The target was a Sel1 repeat protein from Arachnia, possibly a single domain of it.

Target sequence: MSQDVEALIDLGFKAYGRGDNTQAARWWRMAAAQRRSDAMVNLGLLVNNPADRDEATQWFFRAALLGNTDGMLLLSGILQEQGDHAVAQNWLQKAADLGDPRAVDALTRARNTPRRMETDPKHGETDQLDDLTLVD

Starting nanobody, numbered sequentially along the chain: DVQLQASGGGSVQAGGSLRLSCVASQNVFSLGITGWYRQVPGSQRERVALIGPSRIFYAGSVEGRFTISRDNAKNSIYLQMNNLKPEDSAVYYCRAVYNGDYWGQGTQVTVSS

Structure prediction before any mutation:
């Protein structure tokens, strides 16, 4: 078994490409054990489902702690879905501070979006959180 | 629900080019694992090109000839296929894994000698 972490990530993608998510997760867990935050994001994505976000959240959080802005944005999306808007915003801001253009764009749109005058006065942009829940 | 619509397939002679497009009903390509797969009858779907969090990955048989790209403003990914060979003939599918696992319906590519 290769100890080259790039090979582990590649083996995970090969298994994923043939539909073998169990084997993909095995390869990516080995890469994550070597602190590869991109493998942590891959693992979170494999287990991310609407009925149970718990494992995905743990993987995205680990990636986010290592500075991975995909992890921060994915974690923010789950938190927004769950109603934890303030915590989600903090992760979005952290990704933006690191220069992630998706996060910067989302924060910019929130500041620039006019509020609507209809029965939903907050439609504007509570607004950008909605965009992030929908993957921006 | 997220829907993926693949298009751009067709018939071409060997050495030709095609560009495949996949449009999503929601923005699912800017995060997650997304890309293109292909299938010939009787075989499992095989990976062609993937975009993950930190890298783009190509099958060895297409590297240097195919290029995956993404346009987040249009919720789209593309596969530029150059120097096509008869063994590239297949149904090509786009896939996005983000908050679920979504597949397009496929588009046929046929490369004749």
């Amino acid at each position: 078994m290769s100890q080259d972490v790039e090979a582990l990530i590649d083996l995970g993608f090969k298994a994923y490409g043939r539909g073998d998510n169990t084997q993909a997760a095995r390869w990516w867990r080995m890469a994550a054990a070597q602190r590869r935050s991109d493998a942590m994001v891959n693992l979170g994505l494999l287990v991310n489902n609407p009925a149970d976000r718990d494992e995905a959240t743990q993987w995205f959080f680990r990636a986010a702690l290592l500075g991975n802005t995909d992890g921060m944005l994915l974690l923010s999306g789950i938190l927004q879905e769950q109603g934890d808007h303030a915590v989600a915003q903090n992760w979005l801001q952290k990704a933006a501070d690191l220069g992630d253009p998706r996060a910067v764009d989302a924060l910019t749109r929130a500041r620039n979006t006019p509020r609507r005058m209809e029965t939903d006065p907050k439609h504007g942009e509570t607004d950008q959180l909605d965009d992030l829940t929908l993957v921006d | 629900d997220v829907q993926l619509q693949a298009s751009g397939g067709g018939s071409v002679q060997a050495g030709g080019s095609l560009r495949l497009s996949c449009v999503a009903s929601q923005n699912v390509f800017s995060l997650g694992i997304t890309g293109w797969y292909r299938q010939v009858p009787g075989s499992q779907r095989e990976r062609v090109a993937l975009i993950g969090p930190s890298r783009i990955f190509y099958a060895g048989s297409v590297e240097g000839r195919f290029t995956i790209s993404r346009d987040n403003a249009k919720n789209s990914i593309y596969l530029q296929m150059n120097n096509l060979k008869p063994e590239d003939s297949a149904v090509y599918y786009c896939r996005a894994v983000y908050n679920g696992d979504y597949w397009g319906q496929g588009t046929q590519v046929t490369v004749s000698s």

All structures and outcomes were computed rather than measured, with each effect judged by comparing the scores of predicted interfaces.

## Variant 1: positions 28, 32 and 50

The first variant combined V to I at position 28, G to R at 32 and L to V at 50, and gave a large predicted loss. In the starting nanobody, V28 had no stable contact, G32 grazed the target's L45, and L50 lay against its F13 and Y16. The variant could not be placed reliably, and no single substitution could be blamed.

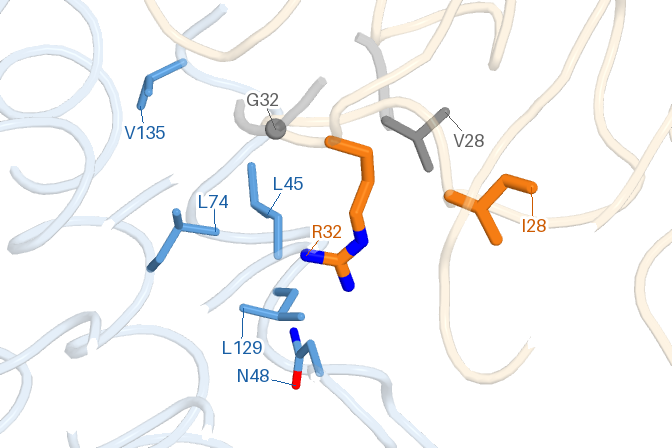
G to R at 32 and V to I at 28 near target L45, N48 and L74, with old side chains gray, new ones orange and target residues blue. Each close-up shows one of several predicted models, with close polar atoms joined by dashes; the text follows the consensus of the predictions, so the two can differ.

## Variant 2: position 32

With G to K at position 32 alone, predicted affinity decreased sharply. Again no trustworthy binding mode emerged. This CDR1 glycine, close to target L45, may have marked a spot with little room for a side chain.

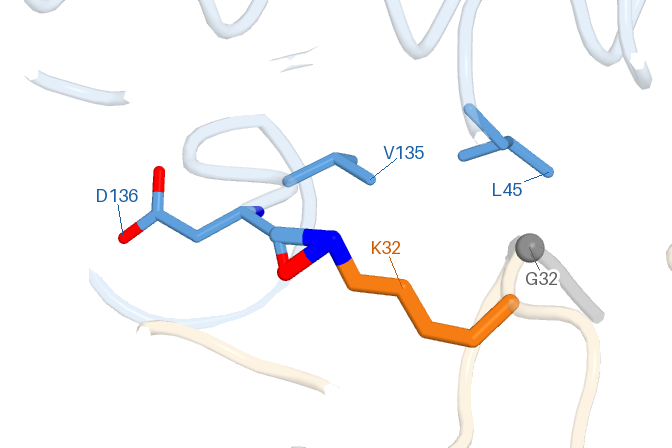
G to K at 32, with target L45, V135 and D136.

## Variant 3: position 33

I to Q at position 33 left the score essentially unchanged. The CDR1 isoleucine had packed against target F13, Y16, W28, N42 and L45. In a shifted pose, glutamine kept L45 and hydrogen-bonded to N42, perhaps offsetting the lost aromatic contacts. The parent sequence kept isoleucine.

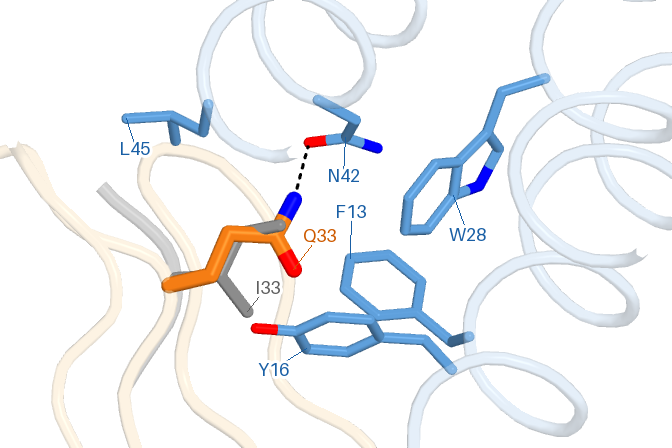
I to Q at 33, with target F13, Y16, W28, N42 and L45.

## Variant 4: position 31

L to Y at position 31 was inferior by the score. The CDR1 leucine had nestled among target D70, L73, L74 and R102, whereas the tyrosine variant had no dependable pose. A bulky, rigid ring probably fitted this site poorly.

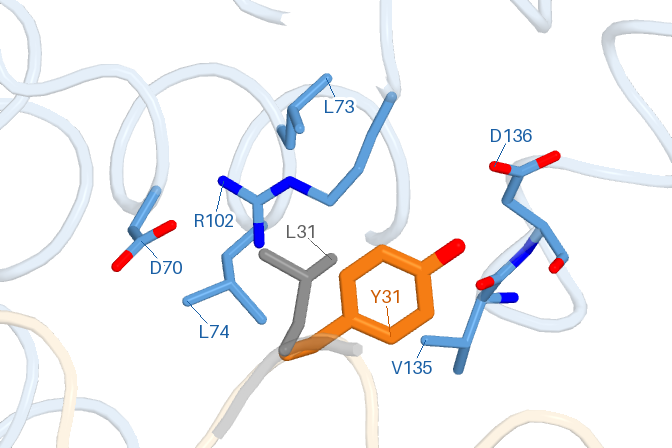
L to Y at 31, laid onto the earlier design's pose, with target D70, L73, L74 and R102.

## Variant 5: position 57

F to N at position 57 brought a large predicted gain, and this variant became the parent sequence. The CDR2 phenylalanine had rested on target D10 and F13, and asparagine kept only the F13 packing. A small polar amide may have been a better neighbor for the charged D10 than a hydrophobic ring.

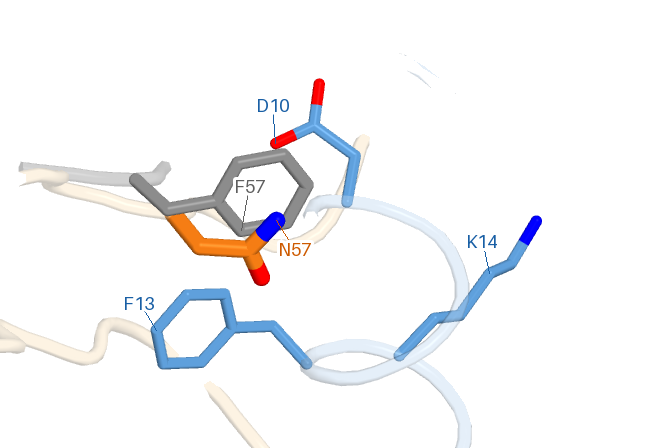
F to N at 57, with target D10, F13 and K14.

## Variant 6: position 52

Predicted affinity decreased with G to R at position 52, and the substitution was dropped. The CDR2 glycine had only brushed target F13. Arginine packed on F13 and L45, hydrogen-bonded to N42 and formed a salt bridge with D70. However, binder I33 lost target F13 and N42, and binder R47 lost target K14, so the new contacts apparently came at the expense of existing ones.

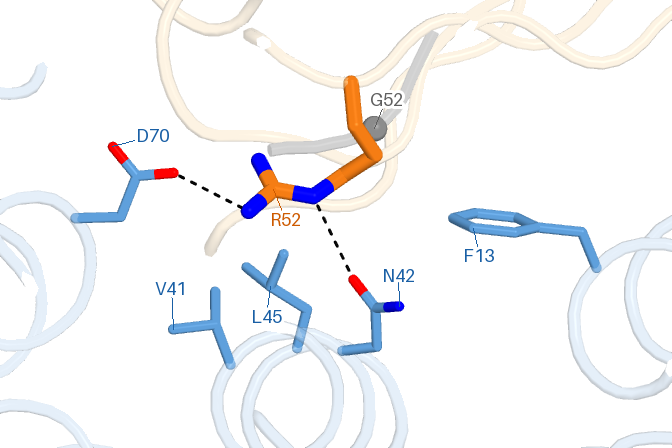
G to R at 52, with target F13, N42, L45 and D70.

## Variant 7: position 99

N to Q at position 99 was far inferior by the score. The backbone hydrogen bond between this CDR3 residue and target R53 gave way to glancing contact with N48 and R53. Hydrogen bonds from binder S54 to target D38 and from binder R55 to the backbone of target E6 also disappeared, as did binder I33's packing on target F13. One extra methylene seemed to unsettle distant parts of the interface.

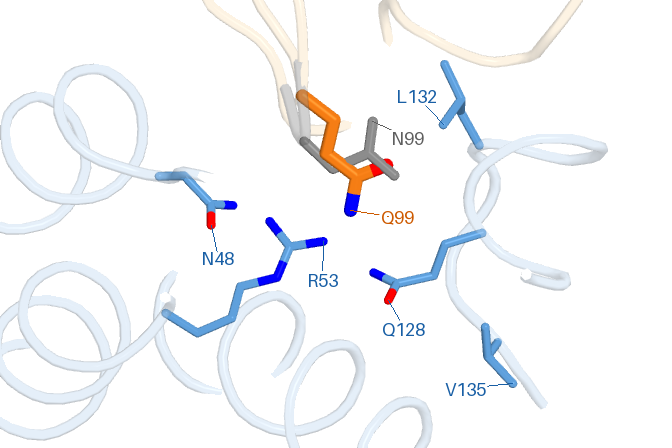
N to Q at 99, with target N48 and R53.

## Variant 8: position 28

V to A at position 28 increased predicted affinity and was carried forward. The CDR1 valine had just reached target L134, and alanine made no lasting contact. Elsewhere, binder P53 gained packing on target N42, while binder I33 lost W28 and N42 and binder R95 lost Y16. These contacts did not explain the gain.

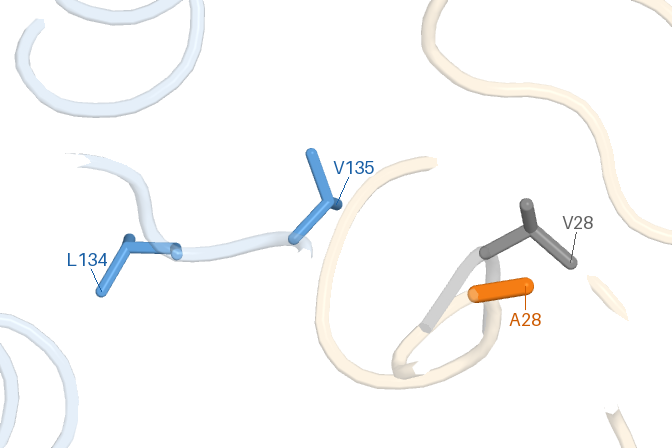
V to A at 28, with target L134 and V135.

## Variant 9: position 31

L to I at position 31 was superior by the score and joined the parent sequence. Isoleucine kept leucine's packing on target D70, L73 and L74, but not on R102 or L134. Since the contacts were fewer, the benefit may have come from how a compact, beta-branched side chain fitted against the two target leucines.

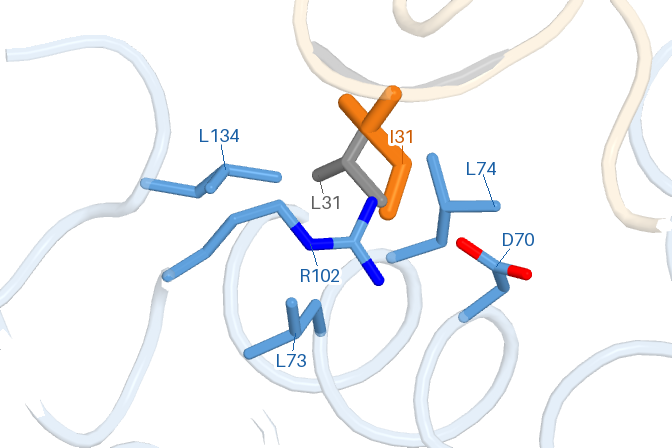
L to I at 31, with target D70, L73, L74, R102 and L134.

## Variant 10: positions 30, 56 and 99

Together, S to L at position 30, I to K at 56 and N to Q at 99 caused a large predicted loss. Binder L30 kept the backbone hydrogen bond to target R102 and added packing there, while position 56 had no stable contact either way. Q99 lost the hydrogen bond to target R53, and the pose moved. The glutamine was a plausible culprit given variant 7, but the effects could not be separated.

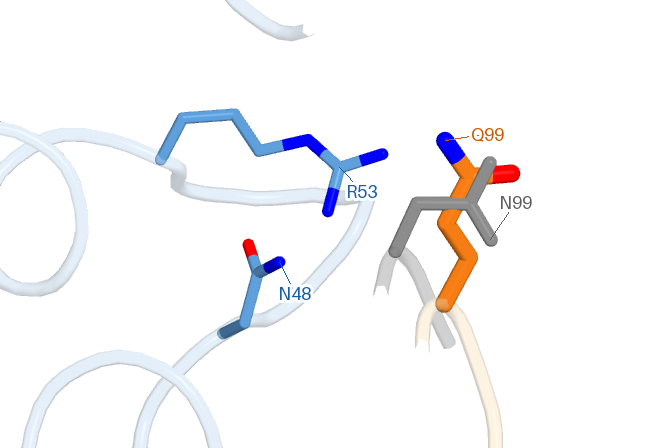
N to Q at 99, with target N48 and R53.

## Variant 11: position 32

G to I at position 32 sharply decreased predicted affinity. Isoleucine packed on target L45 and L74, where glycine had only skimmed L45. But the nanobody shifted, losing contacts from its R47, P53 and N57 to target K14, N42 and D10, respectively. With charged and hydrophobic replacements both scoring poorly, this position seemed to need glycine's small size or backbone freedom.

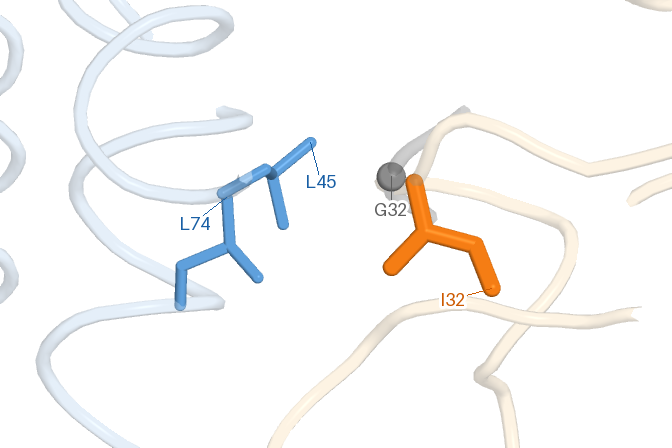
G to I at 32, with target L45 and L74.

## Variant 12: position 99

On the updated parent sequence, N to Q at position 99 gave a predicted loss. This time the backbone hydrogen bond to target R53 survived, and the only contact lost was binder R47 against target K14. That hydrogen bond therefore could not fully explain the preference for asparagine.

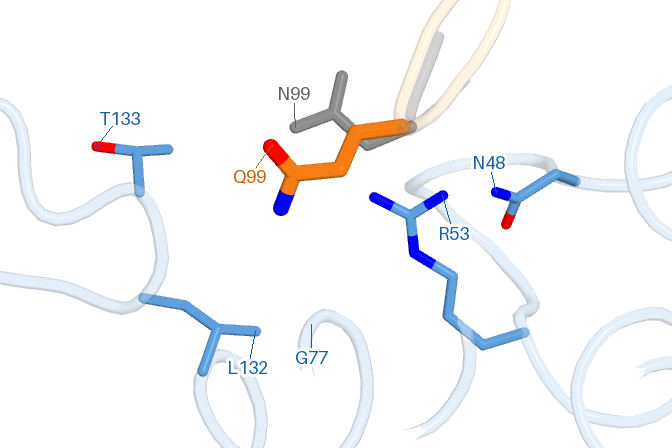
N to Q at 99, with target N48, R53 and G77.

## Variant 13: position 52

G to R at position 52, also repeated on the updated parent sequence, was far inferior by the score. Arginine again engaged target F13, L45, N42 and D70. The pose changed, and binder I33, R47 and P53 lost their packing on target F13, K14 and V41, respectively. The loop, as it stood, seemed unable to accommodate arginine without disturbing the fit.

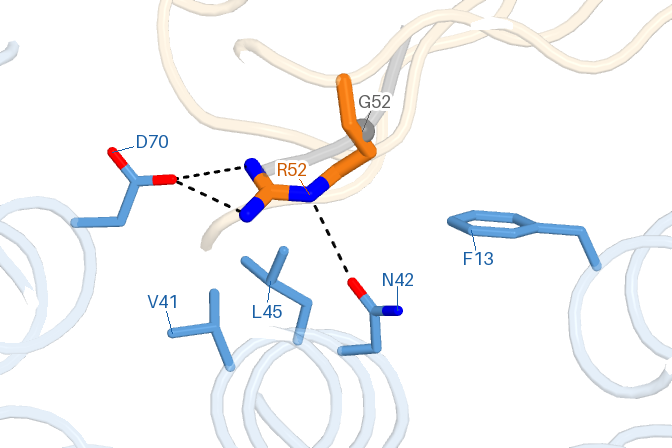
G to R at 52, with target F13, V41, N42, L45 and D70.

## Variant 14: position 97

V to L at position 97 made no appreciable difference to predicted affinity and was not retained. The longer CDR3 side chain turned marginal contact with target Y16 and L45 into firm packing, and binder R95 regained target Y16. Closer packing alone did not yield a predicted gain.

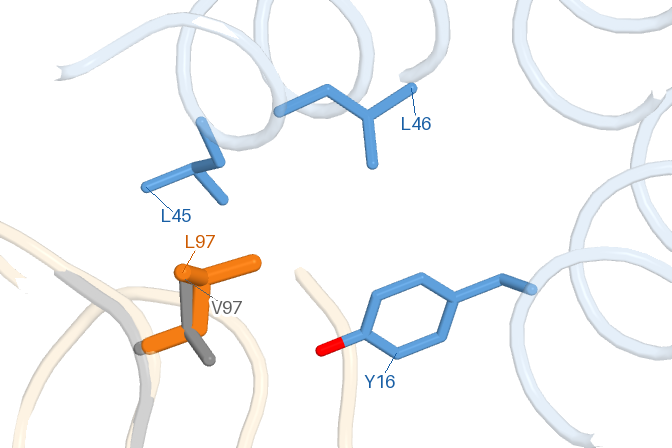
V to L at 97, with target Y16, L45 and L46.

## Variant 15: positions 52, 53 and 97

Combining G to R at position 52, P to G at 53 and V to L at 97 increased predicted affinity, and all three entered the parent sequence. Binder R52 made its earlier contacts, including those to target N42 and D70, and took over V41 from the proline. G53 had no stable contact, while L97 covered target Y16, L45 and L46. Binder I33 gained target W28 and binder Y98 gained L74, although hydrogen bonds to target D38 and D10 were lost.

Alone, the arginine had been unfavorable and the leucine neutral. Replacing the rigid proline may have given arginine the room or flexibility it needed, but that substitution was never tested separately.

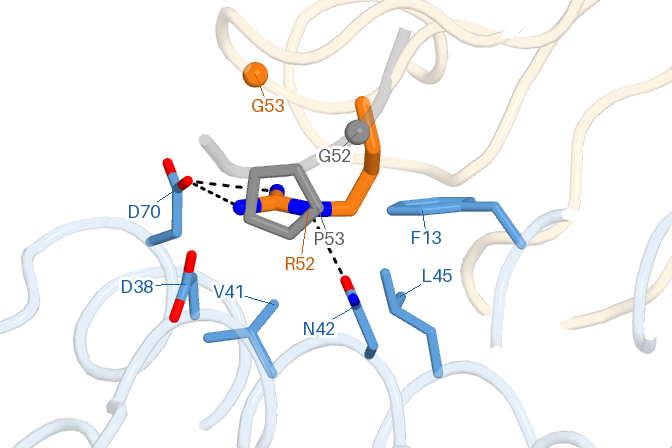
G to R at 52 and P to G at 53, with target F13, V41, N42, L45 and D70.

## Variant 16: position 52

R to K at position 52 scored about level with the parent sequence, which kept arginine. Lysine preserved the F13 packing and D70 salt bridge on the target but gave up V41, L45 and the hydrogen bond to N42. This suggested that a long, positive side chain reaching D70 mattered more than those extra contacts.

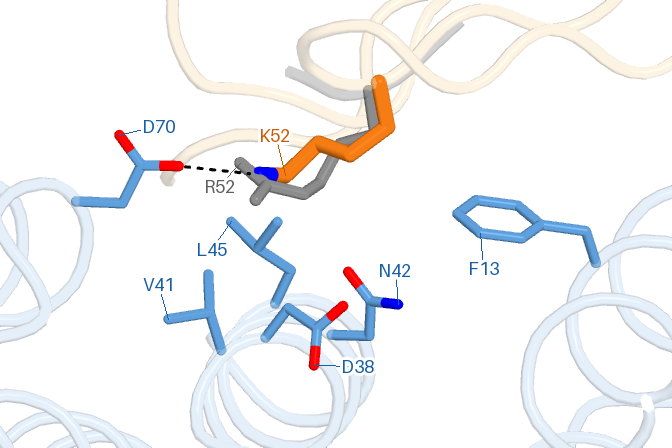
R to K at 52, with target F13, V41, N42, L45 and D70.

## What the predictions favored

The best design was variant 15, far superior to the start by the score and with a confidently predicted interface.

Final sequence: DVQLQASGGGSVQAGGSLRLSCVASQNAFSIGITGWYRQVPGSQRERVALIRGSRINYAGSVEGRFTISRDNAKNSIYLQMNNLKPEDSAVYYCRALYNGDYWGQGTQVTVSS

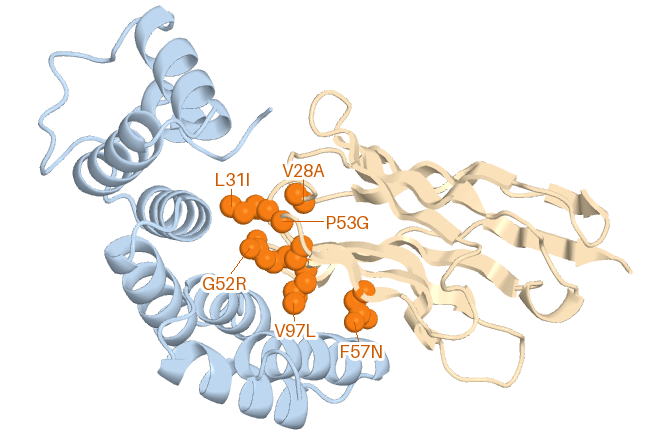
The whole final complex, with the target pale blue, the binder pale orange and side chains that differ from the start as orange spheres.

The predictions favored aliphatic side chains on the target's hydrophobic helical surface. Binder I33, L50 and L97 together covered target F13, Y16, W28, L45 and L46, although glutamine at 33 and valine at 97 scored comparably when tested. Binder I31 sat against target L73 and L74.

Positive side chains met the target's acidic residues: binder R55, never varied, paired with E6 and D10, and arginine or lysine at 52 paired with D70. Arginine there was favored only alongside G53 and L97. Backbone hydrogen bonds linked binder S30, Y98 and N99 to target R102, N48 and R53, respectively.

Elsewhere in the binder, the predictions preferred small residues: alanine at 28, glycine at 32, and asparagine at 57 and 99. They argued against aromatic rings at 31 and 57, bulk at 32, glutamine at 99, and arginine at 52 beside a proline at 53.